Scientist: A lysine on one of the target's helices sits among the hydrophobic side chains of this site. The target is coenzyme PQQ synthesis protein D (PqqD) from Paracoccus, and the binder is a nanobody.

Target sequence: MKKDGGYVWIDPDLMQQLIETRDPLYAVGFIVLASYVDDRGRVSCKKAIDGLVAAFSEIDEMQAKALLARFVEAGLATVDDQTIILPGCGTAFIPNQKHKAPGSSSRK

Starting nanobody: EVQLVESGGGLVQAGGSLRLSCAASGSIVSVDLIGWYRQAPGKQRVVVASINDDDSTSYSNSVKGRFTISRDNAKNTVYLQMNSLKPEDTAVYYCWLMTDDFVEYWGQGTQVTVSS

Computed backbone of the complex, before any changes:
């Protein structure tokens, strides 16, 4: 059973960088890619390519790969063993309110 | 590190043929795609043709049926056979290579000019 809720987050400095290109396909393409990543900012190369092709009616597989290459050259993405990593973004779910993750934010 | 050198460009009359070559050298590992882009005067660089490591090919619609990409793995060379050339094929043609990690390498380009 699927639950509601969750967010894609993108580092604000990264968002500014995307806007400053003045290239809508580049900026929206990155956002589409970010919508497929897990909570650690990871997505398979195949799913990334298929997702870009599905999102844009005039982009084929080669154009999707070329767009991914631009993200790699810009340092917005890295690749490890057929997995793309977007260090400036990820997905998050609204945590269960009964318990917060204490180890990263506690205390003295 | 990869270096790409194009050859075979020149001037040809419409309806003619040219064969471009691209020799790749250096540390050539993990290649996903190799192929050709072109850039016409005042326009953006666009893809023409590519070939995967499994020899599957892809072509832009404007060149399908007229251009053929092939490669010789023993010589680390890719070819673009261009037949039935039209004036609108006039451009600088760039050899291009992409690794499995989406790193791109580009040649310096070779001029193709098709006169009417």
């Amino acid at each position: 059973m699927k639950k509601d809720g969750g967010y894609v987050w993108i580092d604000p400095d990264l968002m500014q960088q995307l806007i400053e290109t003045r290239d809508p396909l580049y900026a929206v393409g990155f956002i589409v890619l970010a919508s497929y990543v897990d909570d650690r900012g990871r997505v398979s190369c195949k799913k990334a390519i298929d997702g870009l092709v599905a999102a844009f009616s005039e982009i084929d597989e080669m154009q999707a790969k070329a767009l991914l290459a631009r993200f790699v050259e810009a340092g917005l993405a890295t690749v490890d063993d057929q997995t793309i990593i977007l260090p400036g973004c990820g997905t998050a779910f609204i945590p269960n309110q009964k318990h917060k993750a204490p180890g990263s934010s506690s205390r003295k | 590190e990869v270096q790409l050198v194009e050859s075979g460009g020149g001037l040809v009359q419409a309806g003619g043929s040219l064969r471009l070559s691209c020799a790749a050298s250096g540390s050539i590992v993990s290649v996903d795609l190799i192929g050709w882009y072109r850039q016409a005067p005042g326009k953006q660089r666009v893809v023409v043709a590519s070939i995967n490591d499994d020899d599957s090919t892809s072509y832009s619609n404007s060149v399908k049926g007229r251009f053929t990409i092939s490669r010789d793995n023993a010589k680390n060379t890719v070819y673009l056979q261009m037949n039935s050339l039209k004036p609108e094929d006039t451009a600088v043609y760039y050899c291009w290579l992409m690794t499995d990690d989406f790193v791109e390498y580009w040649g310096q380009g070779t001029q193709v000019t098709v006169s009417s």

Numbering runs sequentially along each chain, with no antibody scheme. How do they meet?

Colleague: All structures and binding effects here are computed estimates, untested by experiment. That lysine, Lys65, forms a salt bridge with the binder's Asp32. The binder's Val47, Ser50 and Trp96 lie against target Met62, while its Phe102 nestles among target Cys45, Ile49, Lys65, Leu68, Ala69, Val72, Val79 and Ile84. Each mutant is compared with the reference, the best design so far.

Scientist: Is there any binding benefit from D101R, in CDR3?

Colleague: Yes, a predicted benefit. Asp101 only rests against Val79, on a target strand. Arginine keeps that contact and adds a hydrogen bond to the Val79 backbone. A positive charge probably also suits the neighboring target Asp80 and Asp81. This becomes the reference.

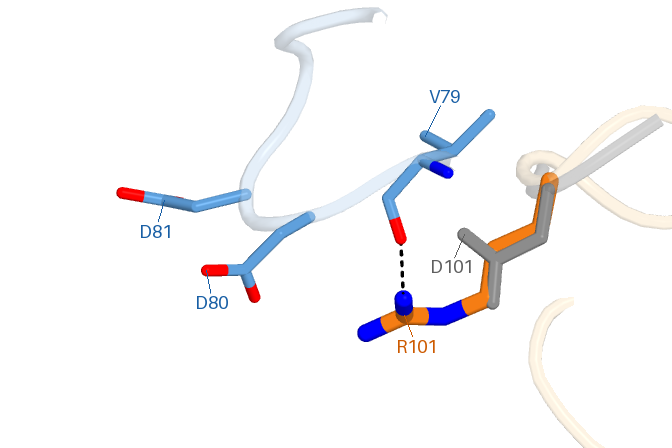
D101R near target Val79, Asp80 and Asp81, with the old side chain gray, the new one orange and target residues blue. Here and below, any dashes link polar atoms that lie close in one sampled model; the discussion ignores those that don't recur across predictions.

Scientist: Should I expect L33A, D100G and R101K together to leave binding intact, or change it?

Colleague: Change it, for the worse, by prediction. In CDR1, alanine loses Leu33's contact with target Met62. Lys101 stays positive and touches Val79, but lacks arginine's backbone hydrogen bond. Position 100 grazes Val79 either way. Both losses could matter, and Asp32's added contact with Lys65 evidently doesn't compensate.

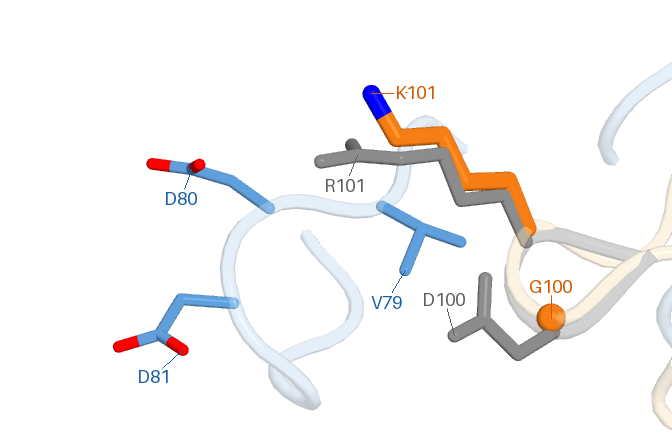
R101K and D100G beside target Val79, Asp80 and Asp81.

Scientist: Does combining N52D, M98P and V103I make this a weaker binder?

Colleague: Yes, much weaker in the prediction, with no reliable placement on the target. In the reference, CDR2's Asn52 has no steady contact, while CDR3's Met98 leans on Lys65 and Val103 brushes Val72. Proline might distort CDR3's backbone, but its effect isn't isolated.

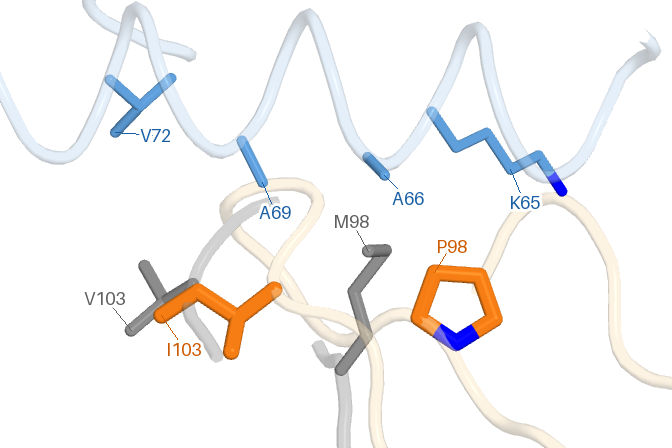
M98P and V103I with target Lys65, Ala66, Ala69 and Val72.

Scientist: Might the S50T, R101Y, E104R mutant be expected to bind more poorly?

Colleague: Yes, far poorer binding is expected. Position 50, in CDR2, only skims Met62 before and after. Arg104, in CDR3, keeps the Ala69 contact and gains a salt bridge with target Glu73, but Tyr101 gives up the hydrogen bond to Val79. A new charge pair evidently doesn't guarantee a better design.

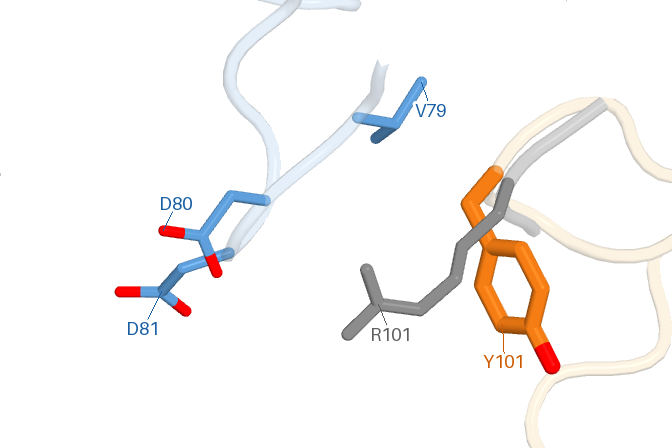
R101Y next to target Val79, Asp80 and Asp81.

Scientist: If M98W, R101W and F102W were adopted, would they be worth keeping?

Colleague: No, predicted binding declines sharply, and the models settle on no convincing complex. Tryptophans replace the CDR3 residues that touch Lys65, hydrogen-bond to Val79 and fill the hydrophobic pocket. So much bulk may simply not fit.

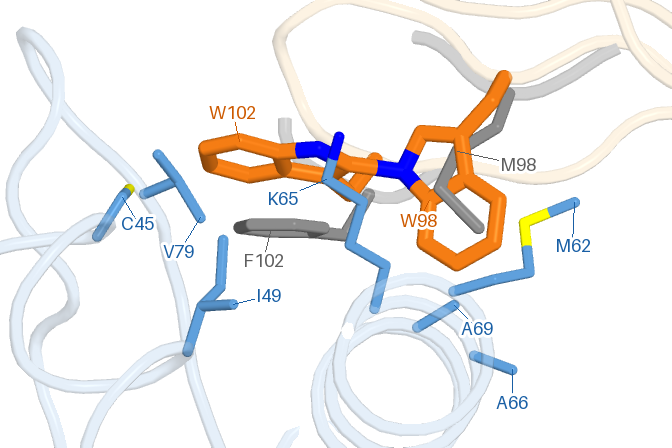
F102W and M98W, overlaid on the reference pose, with target Cys45, Ile49, Met62, Lys65, Ala66, Ala69 and Val79.

Scientist: Any binding benefit from N52D, M98L and D100R?

Colleague: None; the set is a predicted liability. Position 52 still makes no steady contact, Leu98 meets Lys65 as methionine does, and Arg100 grazes Val79 as aspartate does. The contacts don't explain the decline.

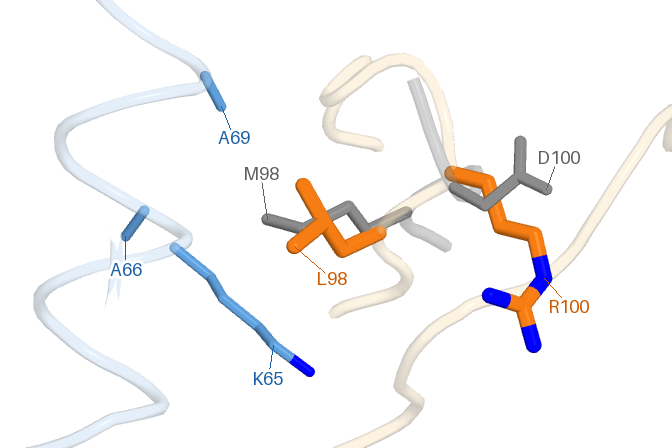
M98L and D100R near target Lys65, Ala66 and Ala69.

Scientist: Should I expect L33P, F102Y and E104Y to change binding?

Colleague: Yes, much for the worse in the models, which cannot place this mutant with confidence. The mutations touch Leu33 against Met62, Phe102 in the pocket and Glu104 against Ala69. Proline could reshape CDR1, but any of them might contribute.

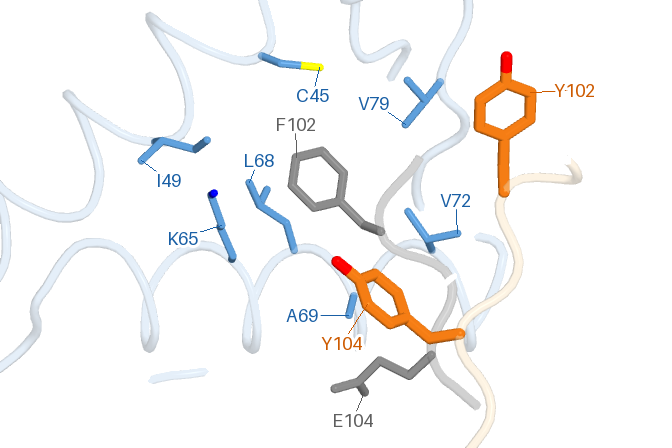
F102Y and E104Y, overlaid on the reference pose, with target Cys45, Ile49, Lys65, Leu68, Ala69, Val72 and Val79.

Scientist: Does F102Y alone make it a weaker binder?

Colleague: Yes, a far weaker one, by prediction. Tyrosine keeps target Cys45, Lys65, Leu68, Ala69 and Val79, but loses Ile49, Val72 and Ile84. With the ring seated as it is in this reference, there is probably no comfortable place for a polar hydroxyl.

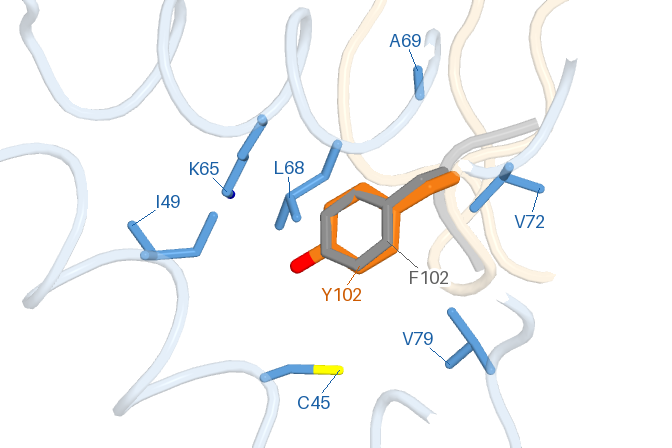
F102Y among target Cys45, Ile49, Lys65, Leu68, Ala69, Val72 and Val79.

Scientist: Might D32E with E104L bind more poorly?

Colleague: Yes, much poorer binding is expected, and no dependable pose emerges. Glutamate lengthens the CDR1 acid that pairs with Lys65, while leucine puts a greasy side chain where Glu104 meets Ala69. I can't tell which is responsible.

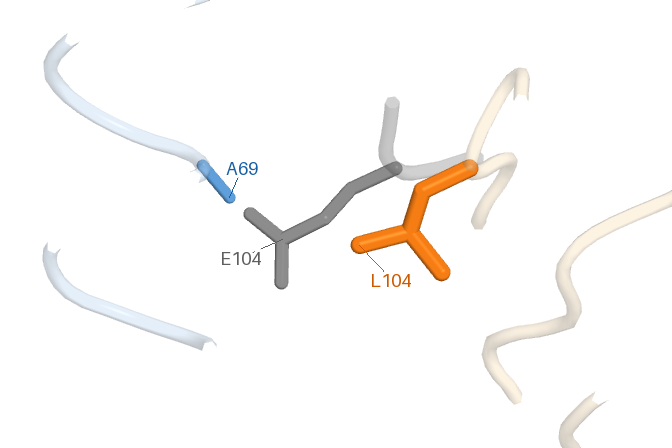
E104L, overlaid on the reference pose, beside target Ala69.

Scientist: Would T57L, M98L and D100G be worth keeping?

Colleague: No, modeled binding falls steeply. Position 57, in CDR2, has no steady contact either way, and Leu98 still meets Lys65. Gly100 loses a faint touch on Val79, and the binder's Phe102 loses Ile84, though Asp32 gains contact with Lys65. Glycine may loosen CDR3, but these small shifts hardly explain such a drop.

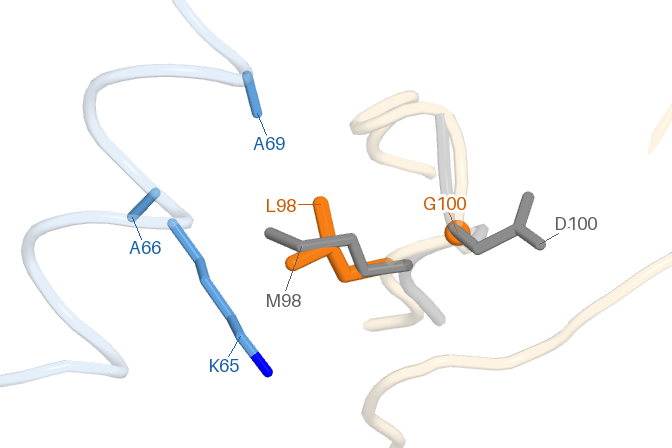
M98L and D100G near target Lys65, Ala66 and Ala69.

Scientist: Any binding benefit from R101W with F102Y?

Colleague: None. It's a large predicted liability, with no trustworthy pose. Tyr102 is already costly alone in this reference, and tryptophan removes the arginine that bonds to Val79's backbone.

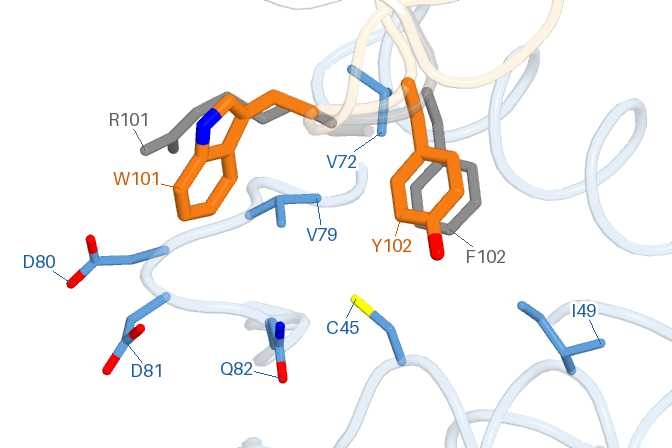
F102Y and R101W, overlaid on the reference pose, with target Cys45, Ile49, Val72, Val79, Asp80, Asp81 and Gln82.

Scientist: Should I expect D32E, Y59F and M98L to leave binding intact, or change it?

Colleague: Change it, for the better, the models suggest. The longer Glu32 keeps the salt bridge and also lies along Lys65. Leu98 retains Lys65, and Phe59, in CDR2, now brushes target Asp60 and Met62. The binder's Leu33 gains Lys65 and its Trp96 gains Ala66, while Arg101 no longer rests on Val79 and Phe102 leaves Ile49 and Ile84. The interface seems to shift, and no single mutation can take the credit. All three enter the reference.

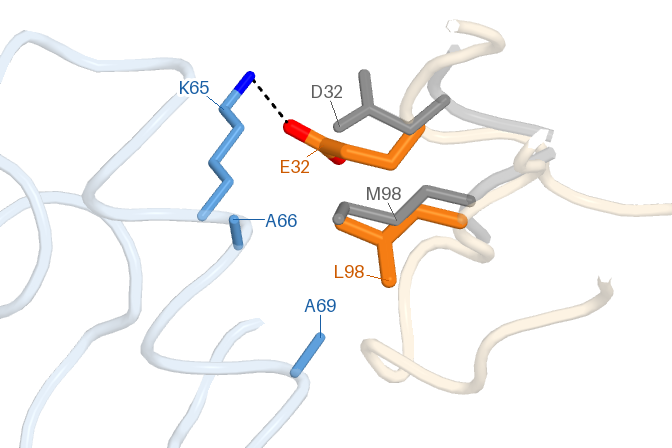
M98L and D32E with target Lys65, Ala66 and Ala69.

Scientist: Does N52E make it a weaker binder?

Colleague: Not weaker, just about equivalent in the prediction. Asn52 only grazes Lys65, whereas glutamate forms a salt bridge with it, but the binder's Leu33 loses its contact there. With Glu32 already paired to that lysine, another acid may add little. Asn52 stays.

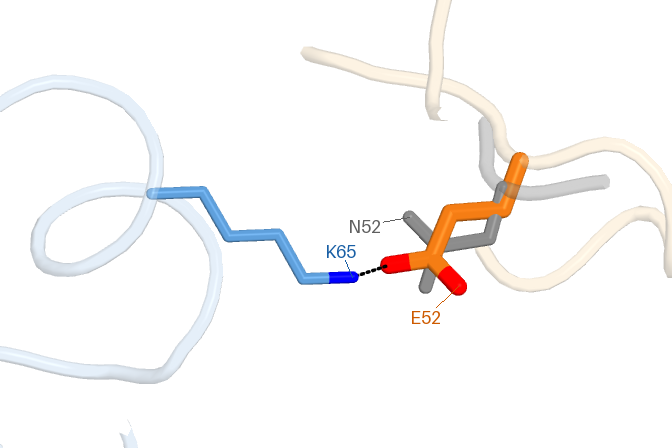
N52E beside target Lys65.

Scientist: Might R101S with E104Y bind more poorly?

Colleague: Yes, far poorer binding is expected, and the pose becomes uncertain. In this reference Arg101 forms a salt bridge with target Asp80, which serine cannot do. Tyrosine removes Glu104's like charge near Glu73 but adds bulk beside Ala69. Either mutation could be costly.

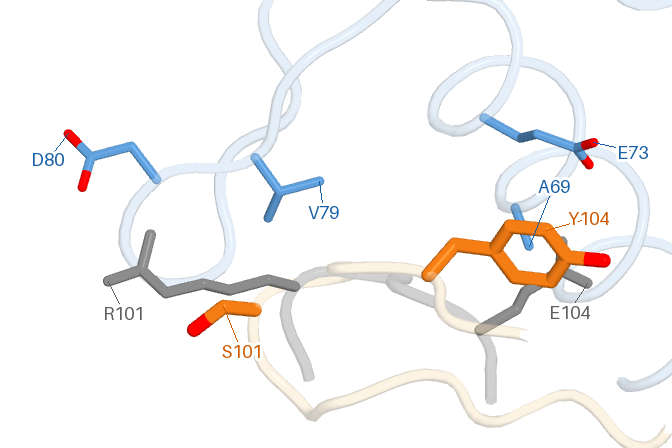
E104Y and R101S with target Ala69, Glu73, Val79 and Asp80.

Scientist: Would F102Y with E104S be worth keeping?

Colleague: Yes, predicted binding improves, and both join the reference. Tyr102 matches phenylalanine's current contacts with Lys65, Leu68, Val72 and Val79. Ser104 only skims Ala69 and removes the negative charge near Glu73, while the binder's Leu98 moves from Lys65 to Ala69. Relief of repulsion may help. Tyrosine is perhaps tolerated now because the ring has already left Ile49 and Ile84, though neither mutation is isolated in this background.

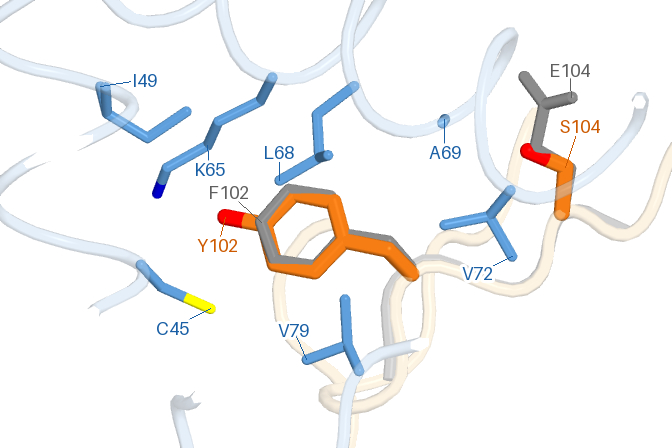
F102Y and E104S with target Cys45, Ile49, Lys65, Leu68, Ala69, Val72 and Val79.

Scientist: Any binding benefit from S58A and Y102E?

Colleague: None; they're a severe predicted liability, leaving no credible complex. Ser58, in CDR2, touches Met62, and alanine removes just its hydroxyl. I suspect Glu102 more, since it puts a charge where a ring meets Leu68, Val72 and Val79.

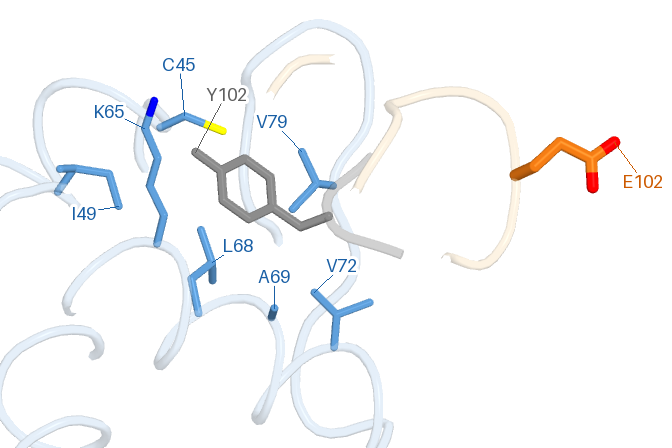
Y102E, overlaid on the reference pose, among target Cys45, Ile49, Lys65, Leu68, Ala69, Val72 and Val79.

Scientist: Should I expect F59Y to leave binding intact, or change it?

Colleague: Leave it intact, by prediction. Either ring just brushes target Asp60 and Met62, so the hydroxyl seems immaterial here. That hints that Y59F contributes little to the earlier gain. Phe59 stays.

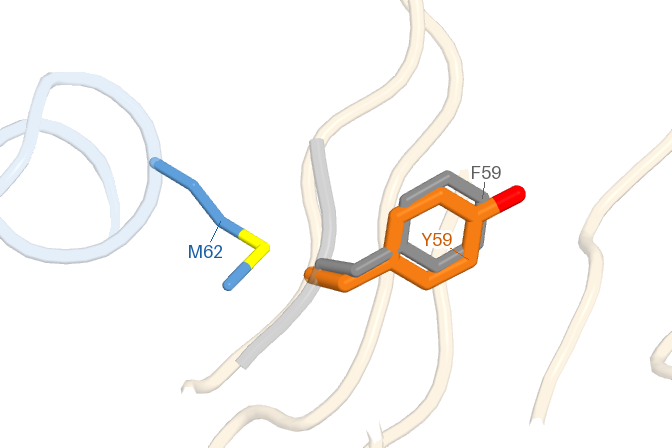
F59Y near target Met62.

Scientist: Do N52P, Y102K and S104N make it a weaker binder?

Colleague: Yes, much weaker as modeled, with no reliable placement. Asn52 and Ser104 touch Lys65 and Ala69 only lightly, though proline could strain CDR2. Lys102 brings a positive charge to a hydrophobic patch beside target Lys65, a plausible but unseparated cause.

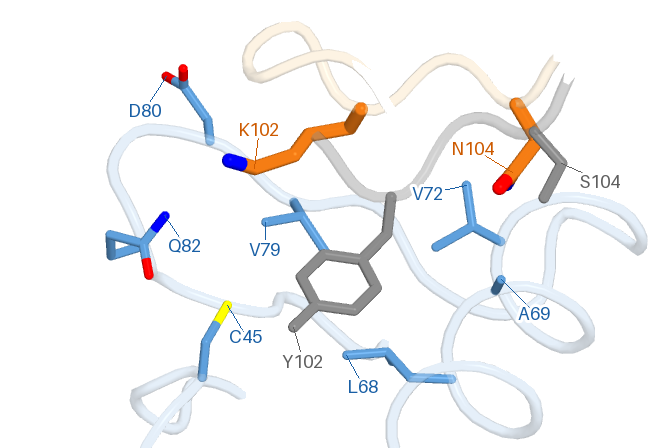
Y102K and S104N, overlaid on the reference pose, with target Cys45, Leu68, Ala69, Val72, Val79, Asp80 and Gln82.

Scientist: Which design comes out best overall?

Colleague: The one carrying D32E, Y59F, M98L, D101R, F102Y and E104S. It is predicted to bind far better than the start, with a confidently modeled interface.

Final nanobody: EVQLVESGGGLVQAGGSLRLSCAASGSIVSVELIGWYRQAPGKQRVVVASINDDDSTSFSNSVKGRFTISRDNAKNTVYLQMNSLKPEDTAVYYCWLLTDRYVSYWGQGTQVTVSS

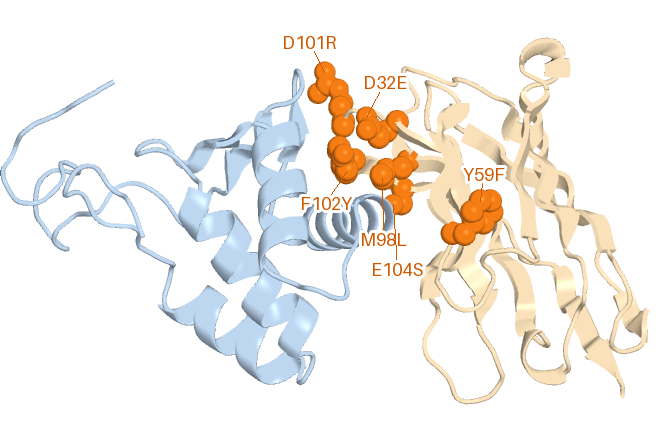
The whole final complex, with the target pale blue, the binder pale orange and side chains that differ from the start as orange spheres.

Scientist: So what does this target want from a binder?

Colleague: The predictions favor an aromatic ring at binder position 102, against target Lys65, Leu68, Val72 and Val79. Phenylalanine serves in both backgrounds, whereas tyrosine depends on its surroundings. They favor arginine at 101, reaching the strand at Val79 or Asp80, and an acid at 32, paired with Lys65. Around these, the binder's Leu33 meets Lys65, Val47, Ser50 and Ser58 cover Met62, Val47 and Trp96 meet Ala66, and Leu98 meets Ala69. Small, neutral serine appears to suit 104, near Glu73.

The predictions disfavor mutants with a charge or tryptophan at 102, replacements for Arg101 or Asp100, large side chains swapped in at 104, or prolines in the binding loops, though all that evidence comes from combined mutations. An extra salt bridge brings no assured gain, and a mutation's predicted value can depend on the rest of the binder.